Redesigning a minibinder for TonB

The target is the energy transducer TonB from Nitrospira.

Target sequence: MTRKPDYGWLSGVLLPRIEALKQYPMDARLKHAEGRVVVRIVIQEDGQILSATIAKSSGHDILDQAALETIRKASPIMLTQPLEKSQITIQVPLSYQLGR

Starting minibinder: NFIVGRARAELDPGDPAAMQRLRDTLADLIDALRRAGSPAAVVEITITARSGETRTRRLNLRQAKRLYFYLSAYDGDPDAAPTLDSIDRVVAQ

In silico complex, binder last:
Amino acid sequence: MTRKPDYGWLSGVLLPRIEALKQYPMDARLKHAEGRVVVRIVIQEDGQILSATIAKSSGHDILDQAALETIRKASPIMLTQPLEKSQITIQVPLSYQLGR
Amino acid sequence: NFIVGRARAELDPGDPAAMQRLRDTLADLIDALRRAGSPAAVVEITITARSGETRTRRLNLRQAKRLYFYLSAYDGDPDAAPTLDSIDRVVAQ
């Protein structure tokens, strides 16, 4: 039996790029809005992000939209391993916390 | 190493709500590791499979993130369902 693909390695590729691009919106900071946005993304074999949608809202539209903009800027992702599929769907958490 | 969070969760690949709770639990633990800001920080997660088998692991930030993405890519195919063993293999990498 062949081993099923394990996409855990994407955390080491995608998350550092997202953190480098993520910006806490000033309006959200001033209102002390905090939360986690979960974004569902579809990644193509060449690293392009084909779609990004809110899988779970932070409860703040301004944070949700900031997360989507960050994901759009992250495309294309420099993949370090083949996907073994034409595309995959994953969920990515983006946390916005004050005091850090 | 020092523990900055502890949690329990179920592993039930046939139950989307349980899988969402597991991912949410991991996201909370990841947030705790980020707040700690130390490479020595770990979290402890106890995962119970539908069989009743329970395993407890300590995870650093890298391992917790890797596990989150492994679980987030699961699309419901029973042939690719996460198990306690596959989780252990993923976090060992």

None of these binders has been made or tested, so every structure and outcome here is a computed prediction.

1. Q: The binder's Ala27 rests on target Arg36, its Arg66 forms a salt bridge with target Asp6, and its Phe69 nestles among target Leu10, Leu14, Leu15, Ile90 and Val92. Do Ala27Ser, Arg66Met and Phe69Tyr leave predicted binding better or worse? A: Far worse. The variant finds no reliable placement, so there are no new contacts to read. Losing a charge pair and putting a hydroxyl among greasy side chains could both hurt. The starting design remains the incumbent, the best so far.

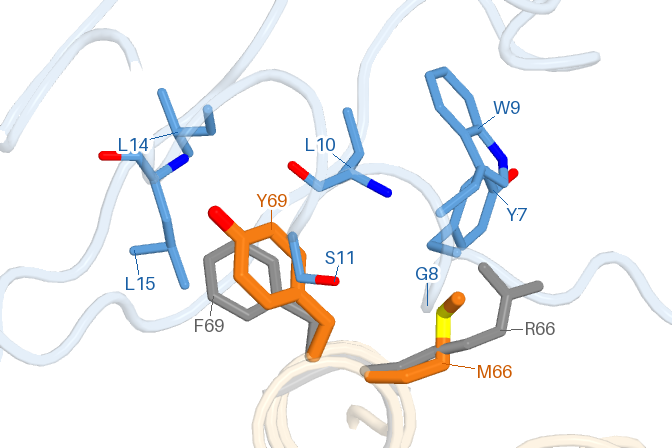
Phe69Tyr and Arg66Met overlaid on the earlier pose near target Tyr7 to Ser11, Leu14 and Leu15, with old side chains gray, new ones orange and target residues blue. Throughout, dashed lines are the polar contacts of just the one model drawn; only those that persist from model to model count as bonds in the text.

2. Q: Binder Gln20 grazes target Gln91, while Arg66 meets target Asp6, Gly8 and Trp9. Which way does predicted binding move with Gln20Lys and Arg66Lys? A: Sharply downward. Lys66 keeps only the Gly8 contact, and Lys20 sits near the target's like-charged Lys56. Lysine may lack the reach and broad tip that let arginine engage Asp6, and repulsion may add to the cost.

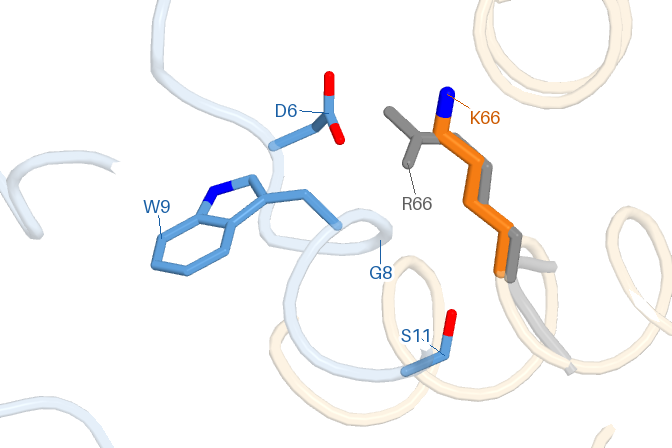
Arg66Lys with target Asp6, Gly8, Trp9 and Ser11.

3. Q: Binder Asp28, in the first helix, pairs with target Arg36, and the loop residue Asp79 brushes target Lys4. Do Asp28Gly and Asp79Gln compromise modelled recognition? A: Yes, it suffers. Gln79 remains peripheral, but the salt bridge goes, as does binder Ala27's backbone hydrogen bond to Arg36. Glycine, uncharged and poor at supporting helices, is the likelier cause.

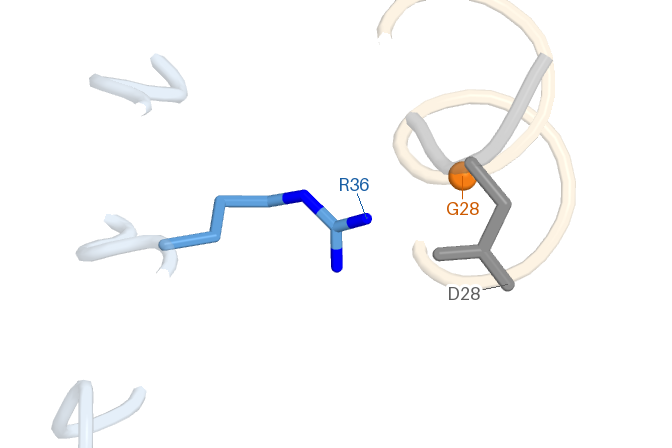
Asp28Gly with target Arg36.

4. Q: Binder Asp31 pairs with target Arg36 and hydrogen-bonds to target Ser95, while the binder's Gln93 skims target Asp6. What do Asp31Leu and Gln93Asn do to predicted affinity? A: They lower it. Asn93 changes little, and Leu31 merely leans on target Gln97. Leucine is roughly aspartate's shape but can make neither polar interaction, which probably explains the drop.

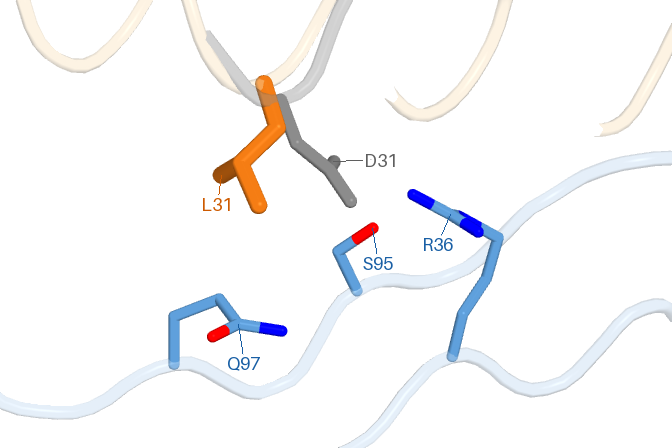
Asp31Leu with target Arg36, Ser95 and Gln97.

5. Q: Binder Arg34 pairs with target Glu19 but lies near target Lys22, and binder Tyr74 has no lasting contact. Is the Arg34Lys, Tyr74Asp variant expected to bind worse? A: No, better. Lys34 keeps the salt bridge, avoids Lys22 and gains a backbone hydrogen bond with target Arg100. Asp74 bonds backbone to backbone with target Thr89, and binder Tyr70 settles against target Lys4 and Pro5. Less repulsion or a better-seated loop could be responsible. Both substitutions enter the incumbent.

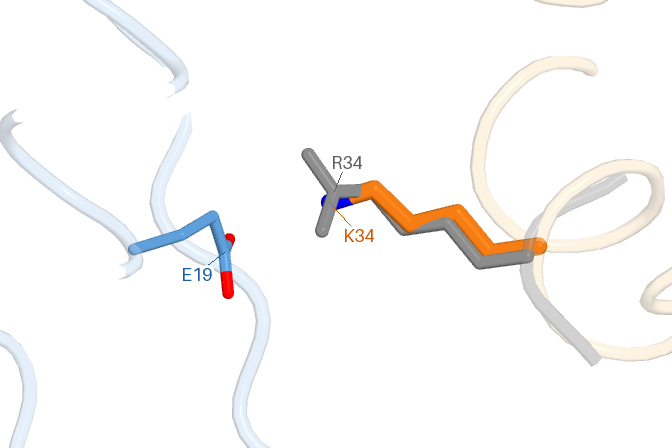
Arg34Lys with target Glu19.

6. Q: Binder Asp24 forms a salt bridge with target Lys56, and Asp79 just reaches target Thr2. Do Asp24Gly and Asp79Gly leave predicted binding better or worse than the incumbent's? A: Neither; it looks about equal. The bridge disappears, while binder Asp31 picks up a hydrogen bond to target Gln97. That charge pair seems dispensable, or its loss is offset. The incumbent stays.

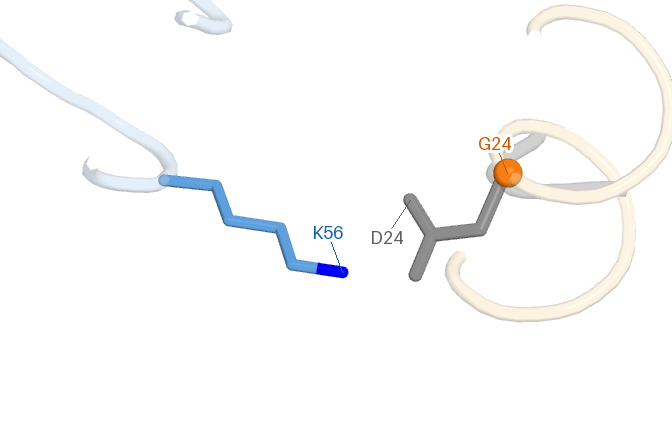
Asp24Gly with target Lys56.

7. Q: Binder Arg23 lies at the fringe by target Gln91, and Asp31 holds target Arg36 and Ser95. In which direction do Arg23His and Asp31Trp shift computed binding? A: Steeply downward. His23 stays marginal. Trp31 lies against target Arg36 and Gln97 without either of aspartate's bonds, and binder Ala27 no longer nestles against Arg36. Bulk appears a poor replacement for charge here.

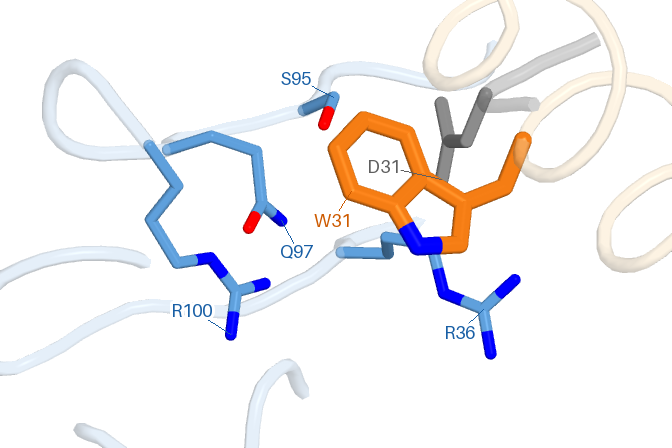
Asp31Trp with target Arg36, Ser95, Gln97 and Arg100.

8. Q: Binder Ala27 and Asp28 flank target Arg36, and Tyr70 covers target Lys4, Pro5 and Asp6. Do Ala27Arg, Asp28Glu and Tyr70His compromise predicted recognition? A: Yes, severely. Arg27 sets a positive charge beside Arg36, and Glu28 fails to pair with it. Binder Asp31, Lys34 and Ser72 also lose polar contacts. His70 adds hydrogen bonds to the target backbone, so the disturbance around Arg36 seems the stronger suspect.

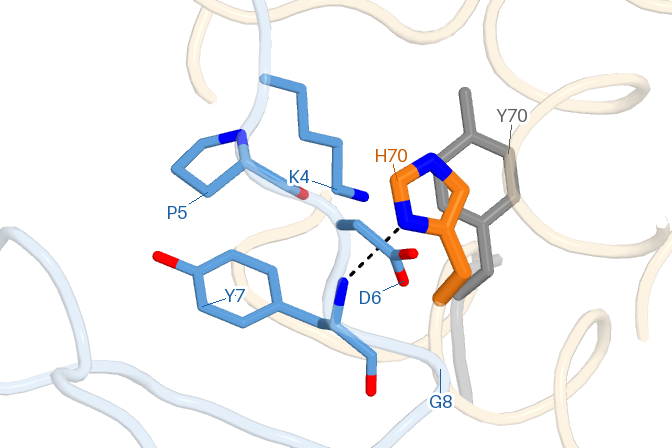
Tyr70His with target Lys4 through Gly8.

9. Q: Binder Phe69 fills the target's hydrophobic patch, and nearby Ala73 fits against target Tyr7 and Ile90. What do Phe69Asp and Ala73Leu do to modelled affinity? A: They lower it greatly, and no dependable binding arrangement emerges. Burying a carboxylate among leucines is generally costly, and Leu73 may be too large for its space.

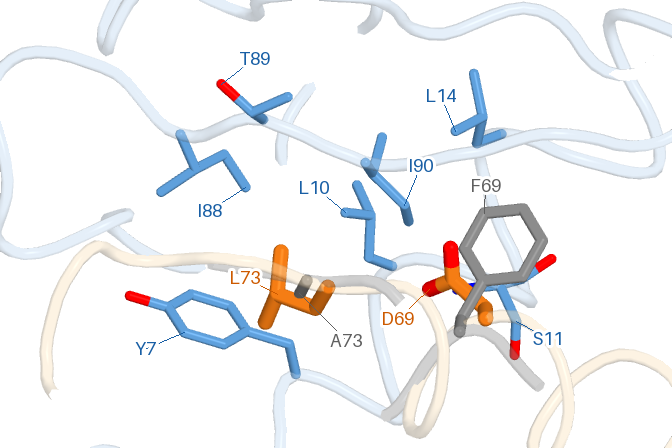
Phe69Asp and Ala73Leu with target Tyr7, Leu10, Ser11, Leu14 and Ile88 to Ile90.

10. Q: Binder Arg35 has a backbone hydrogen bond with target Arg100, Tyr70 lies along target Lys4 to Asp6, and Ser72 bonds to target Gln91's backbone. Is the Arg35Ser, Tyr70Leu, Ser72Thr variant predicted to bind worse? A: Yes, much worse. Thr72 keeps its bond, but Ser35 and Leu70 hardly reach the target. Binder Phe69 and Ala73 also slip off target Val92 and Ile90, respectively. Tyrosine's flat ring may help seat this whole region.

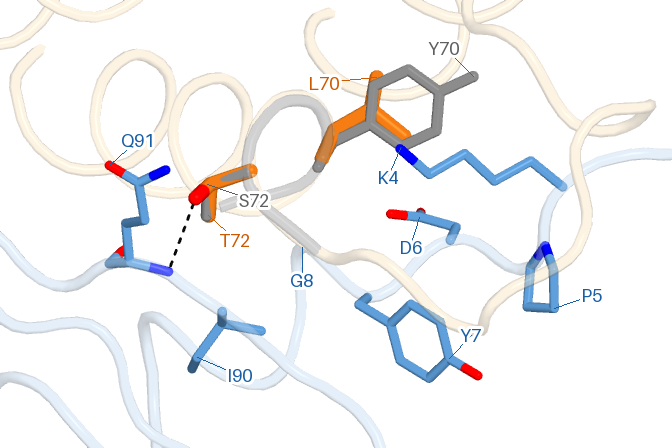
Tyr70Leu and Ser72Thr with target Lys4 through Gly8, Ile90 and Gln91.

11. Q: Binder Phe69 spans the hydrophobic patch, whereas Asp79 only grazes target Thr2. With Phe69Asn and Asp79Tyr, is predicted binding better or worse? A: Far worse. Tyr79 gains contacts with target Arg3, Lys4, Pro5 and Lys85, but Asn69 touches only target Ser11. Gains at the rim apparently cannot make up for vacating the greasy center.

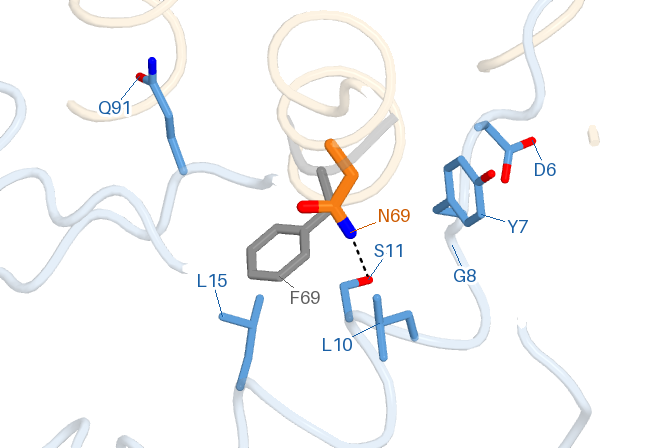
Phe69Asn with target Asp6 to Gly8, Leu10, Ser11, Leu15 and Gln91.

12. Q: Binder Ala73 contacts target Lys4, Tyr7 and Ile90, Asp74 bonds to target Thr89's backbone, and Gln93 brushes target Asp6. Which way do Ala73Gln, Asp74Gln and Gln93Thr move expected binding? A: Strongly downward. Gln74 preserves the backbone bond and Thr93 loses touch. Gln73 retains only Tyr7, while binder Tyr70 and Asp75 leave target Pro5. A longer side chain at 73 may pry the loop away.

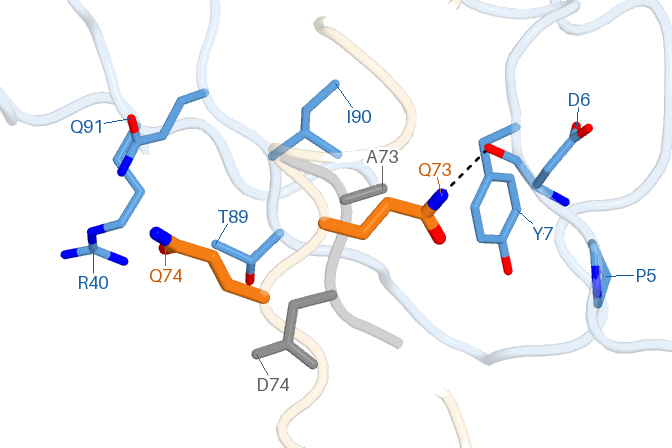
Ala73Gln and Asp74Gln with target Pro5 to Tyr7, Arg40 and Thr89 to Gln91.

13. Q: Binder Asp24 and Arg66 pair with target Lys56 and Asp6, respectively, and Phe69 occupies the patch. Do Asp24Trp, Arg66Asn and Phe69Tyr compromise computed recognition? A: Yes, badly. Trp24 spreads over target Arg36, Val38 and Lys56, Asn66 bonds to target Ser11, and Tyr69 keeps most of the patch. Both salt bridges are gone, however. Since round 6 tolerates losing Asp24's, suspicion falls on the other bridge, the added hydroxyl or tryptophan's bulk.

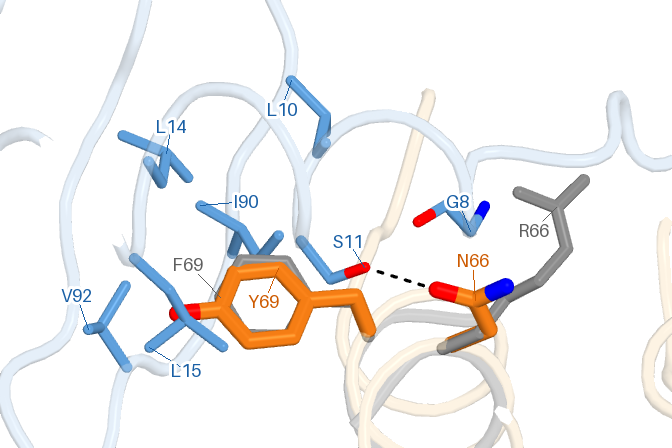
Phe69Tyr and Arg66Asn with target Gly8, Leu10, Ser11, Leu14, Leu15, Ile90 and Val92.

14. Q: Binder Arg23 and Ala81 skim target Gln91 and Lys4, respectively, and Lys65 rests on target Leu15. What do Arg23Leu, Lys65Glu and Ala81Arg do to predicted affinity? A: They raise it. Glu65 still rests on Leu15, and the other two remain marginal. Elsewhere, binder Gln20 and Tyr68 engage target Gln91, and Arg35 meets target Gln97. The substituted residues' own contacts do not explain the gain, though less positive charge overall may suit this basic target. All three join the incumbent.

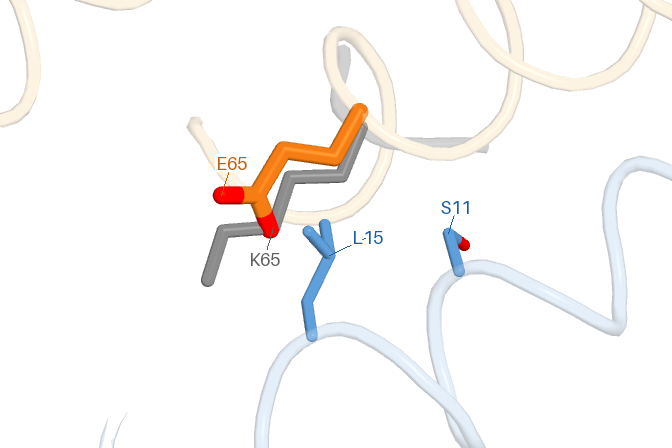
Lys65Glu with target Ser11 and Leu15.

15. Q: Binder Asp31 now links target Arg36, Ser95 and Gln97, while Asp77 grazes target Thr2. Is the Asp31Ser, Asp77Pro variant expected to bind worse? A: Yes, worse. Pro77 sits against Thr2. Ser31 still bonds with Arg36 and Gln97 but gives up Ser95 and the charge pairing, suggesting that polarity alone is not enough.

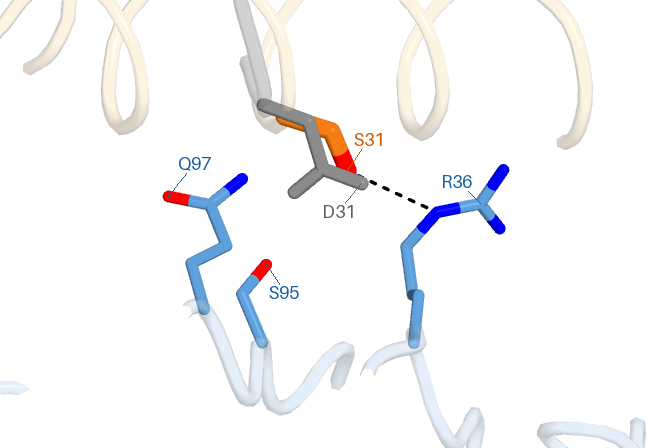
Asp31Ser with target Arg36, Ser95 and Gln97.

16. Q: Binder Asp31 ties down target Arg36 and Ser95, and Phe69 reaches across the patch to target Gly8. Do Asp31Tyr and Phe69Trp make modelled binding better or worse? A: Much worse. Tyr31 covers target Gly35, Arg36, Ser95 and Gln97 but forms no salt bridge. Trp69 stays in the patch yet loses Gly8. Either larger ring could be fitting poorly.

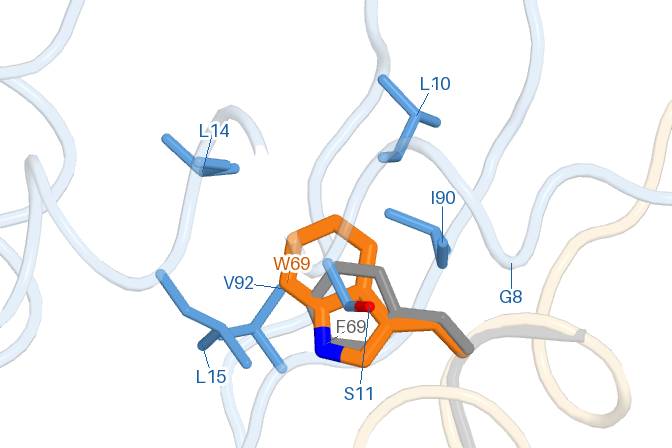
Phe69Trp with target Gly8, Leu10, Ser11, Leu14, Leu15, Ile90 and Val92.

17. Q: Binder Leu71 and Gln93 lightly touch target Lys4 and Asp6, respectively, and Asp79 rests on target Thr2. Where do Leu71Lys, Asp79Asn and Gln93Arg take predicted binding? A: Sharply downward. Arg93 gains a salt bridge with Asp6, while Lys71 and Asn79 make little or no contact. These small changes hardly explain the fall. Leu71 may support the binder's own fold, or the extra positive charge may be unwelcome.

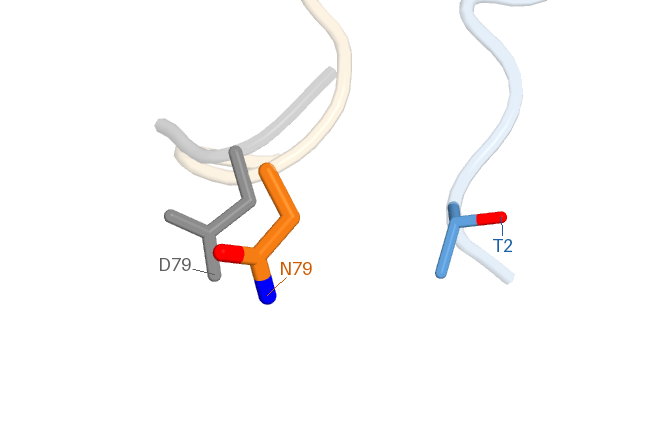
Asp79Asn with target Thr2.

The best design comes from round 14 and is predicted to bind far better than the start. It carries Arg23Leu, Arg34Lys, Lys65Glu, Tyr74Asp and Ala81Arg.

Final sequence: NFIVGRARAELDPGDPAAMQRLLDTLADLIDALKRAGSPAAVVEITITARSGETRTRRLNLRQAERLYFYLSADDGDPDARPTLDSIDRVVAQ

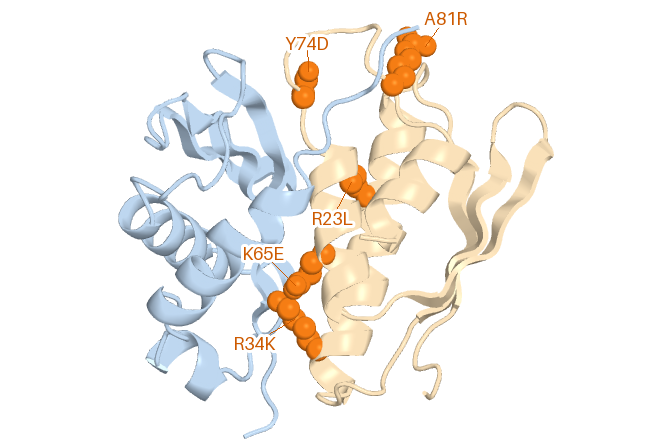
The final complex, with the target pale blue, the binder pale orange and side chains that differ from the start as orange spheres.

What does TonB want from a binder? Every round changes several residues, so lessons about single positions are inferences. The predictions favor phenylalanine at binder position 69, against target Leu10, Leu14, Leu15, Ile90 and Val92; variants with smaller polar residues or larger rings there all fare much worse. Around it, they favor Arg66 paired with target Asp6, Tyr70 along target Lys4 to Asp6, and a small Ala73, with Ser72 and Asp74 bonding to the backbone of target Gln91 and Thr89.

On the binder's first helix, the predictions favor Asp28 and Asp31 pairing with target Arg36, a small Ala27 beside them, and Lys34 facing target Glu19. Asp24 looks more negotiable. They disfavor positive charge next to target Arg36 or Lys56, bulky or neutral residues at binder position 31, and trading the central contacts for extra ones at the rim.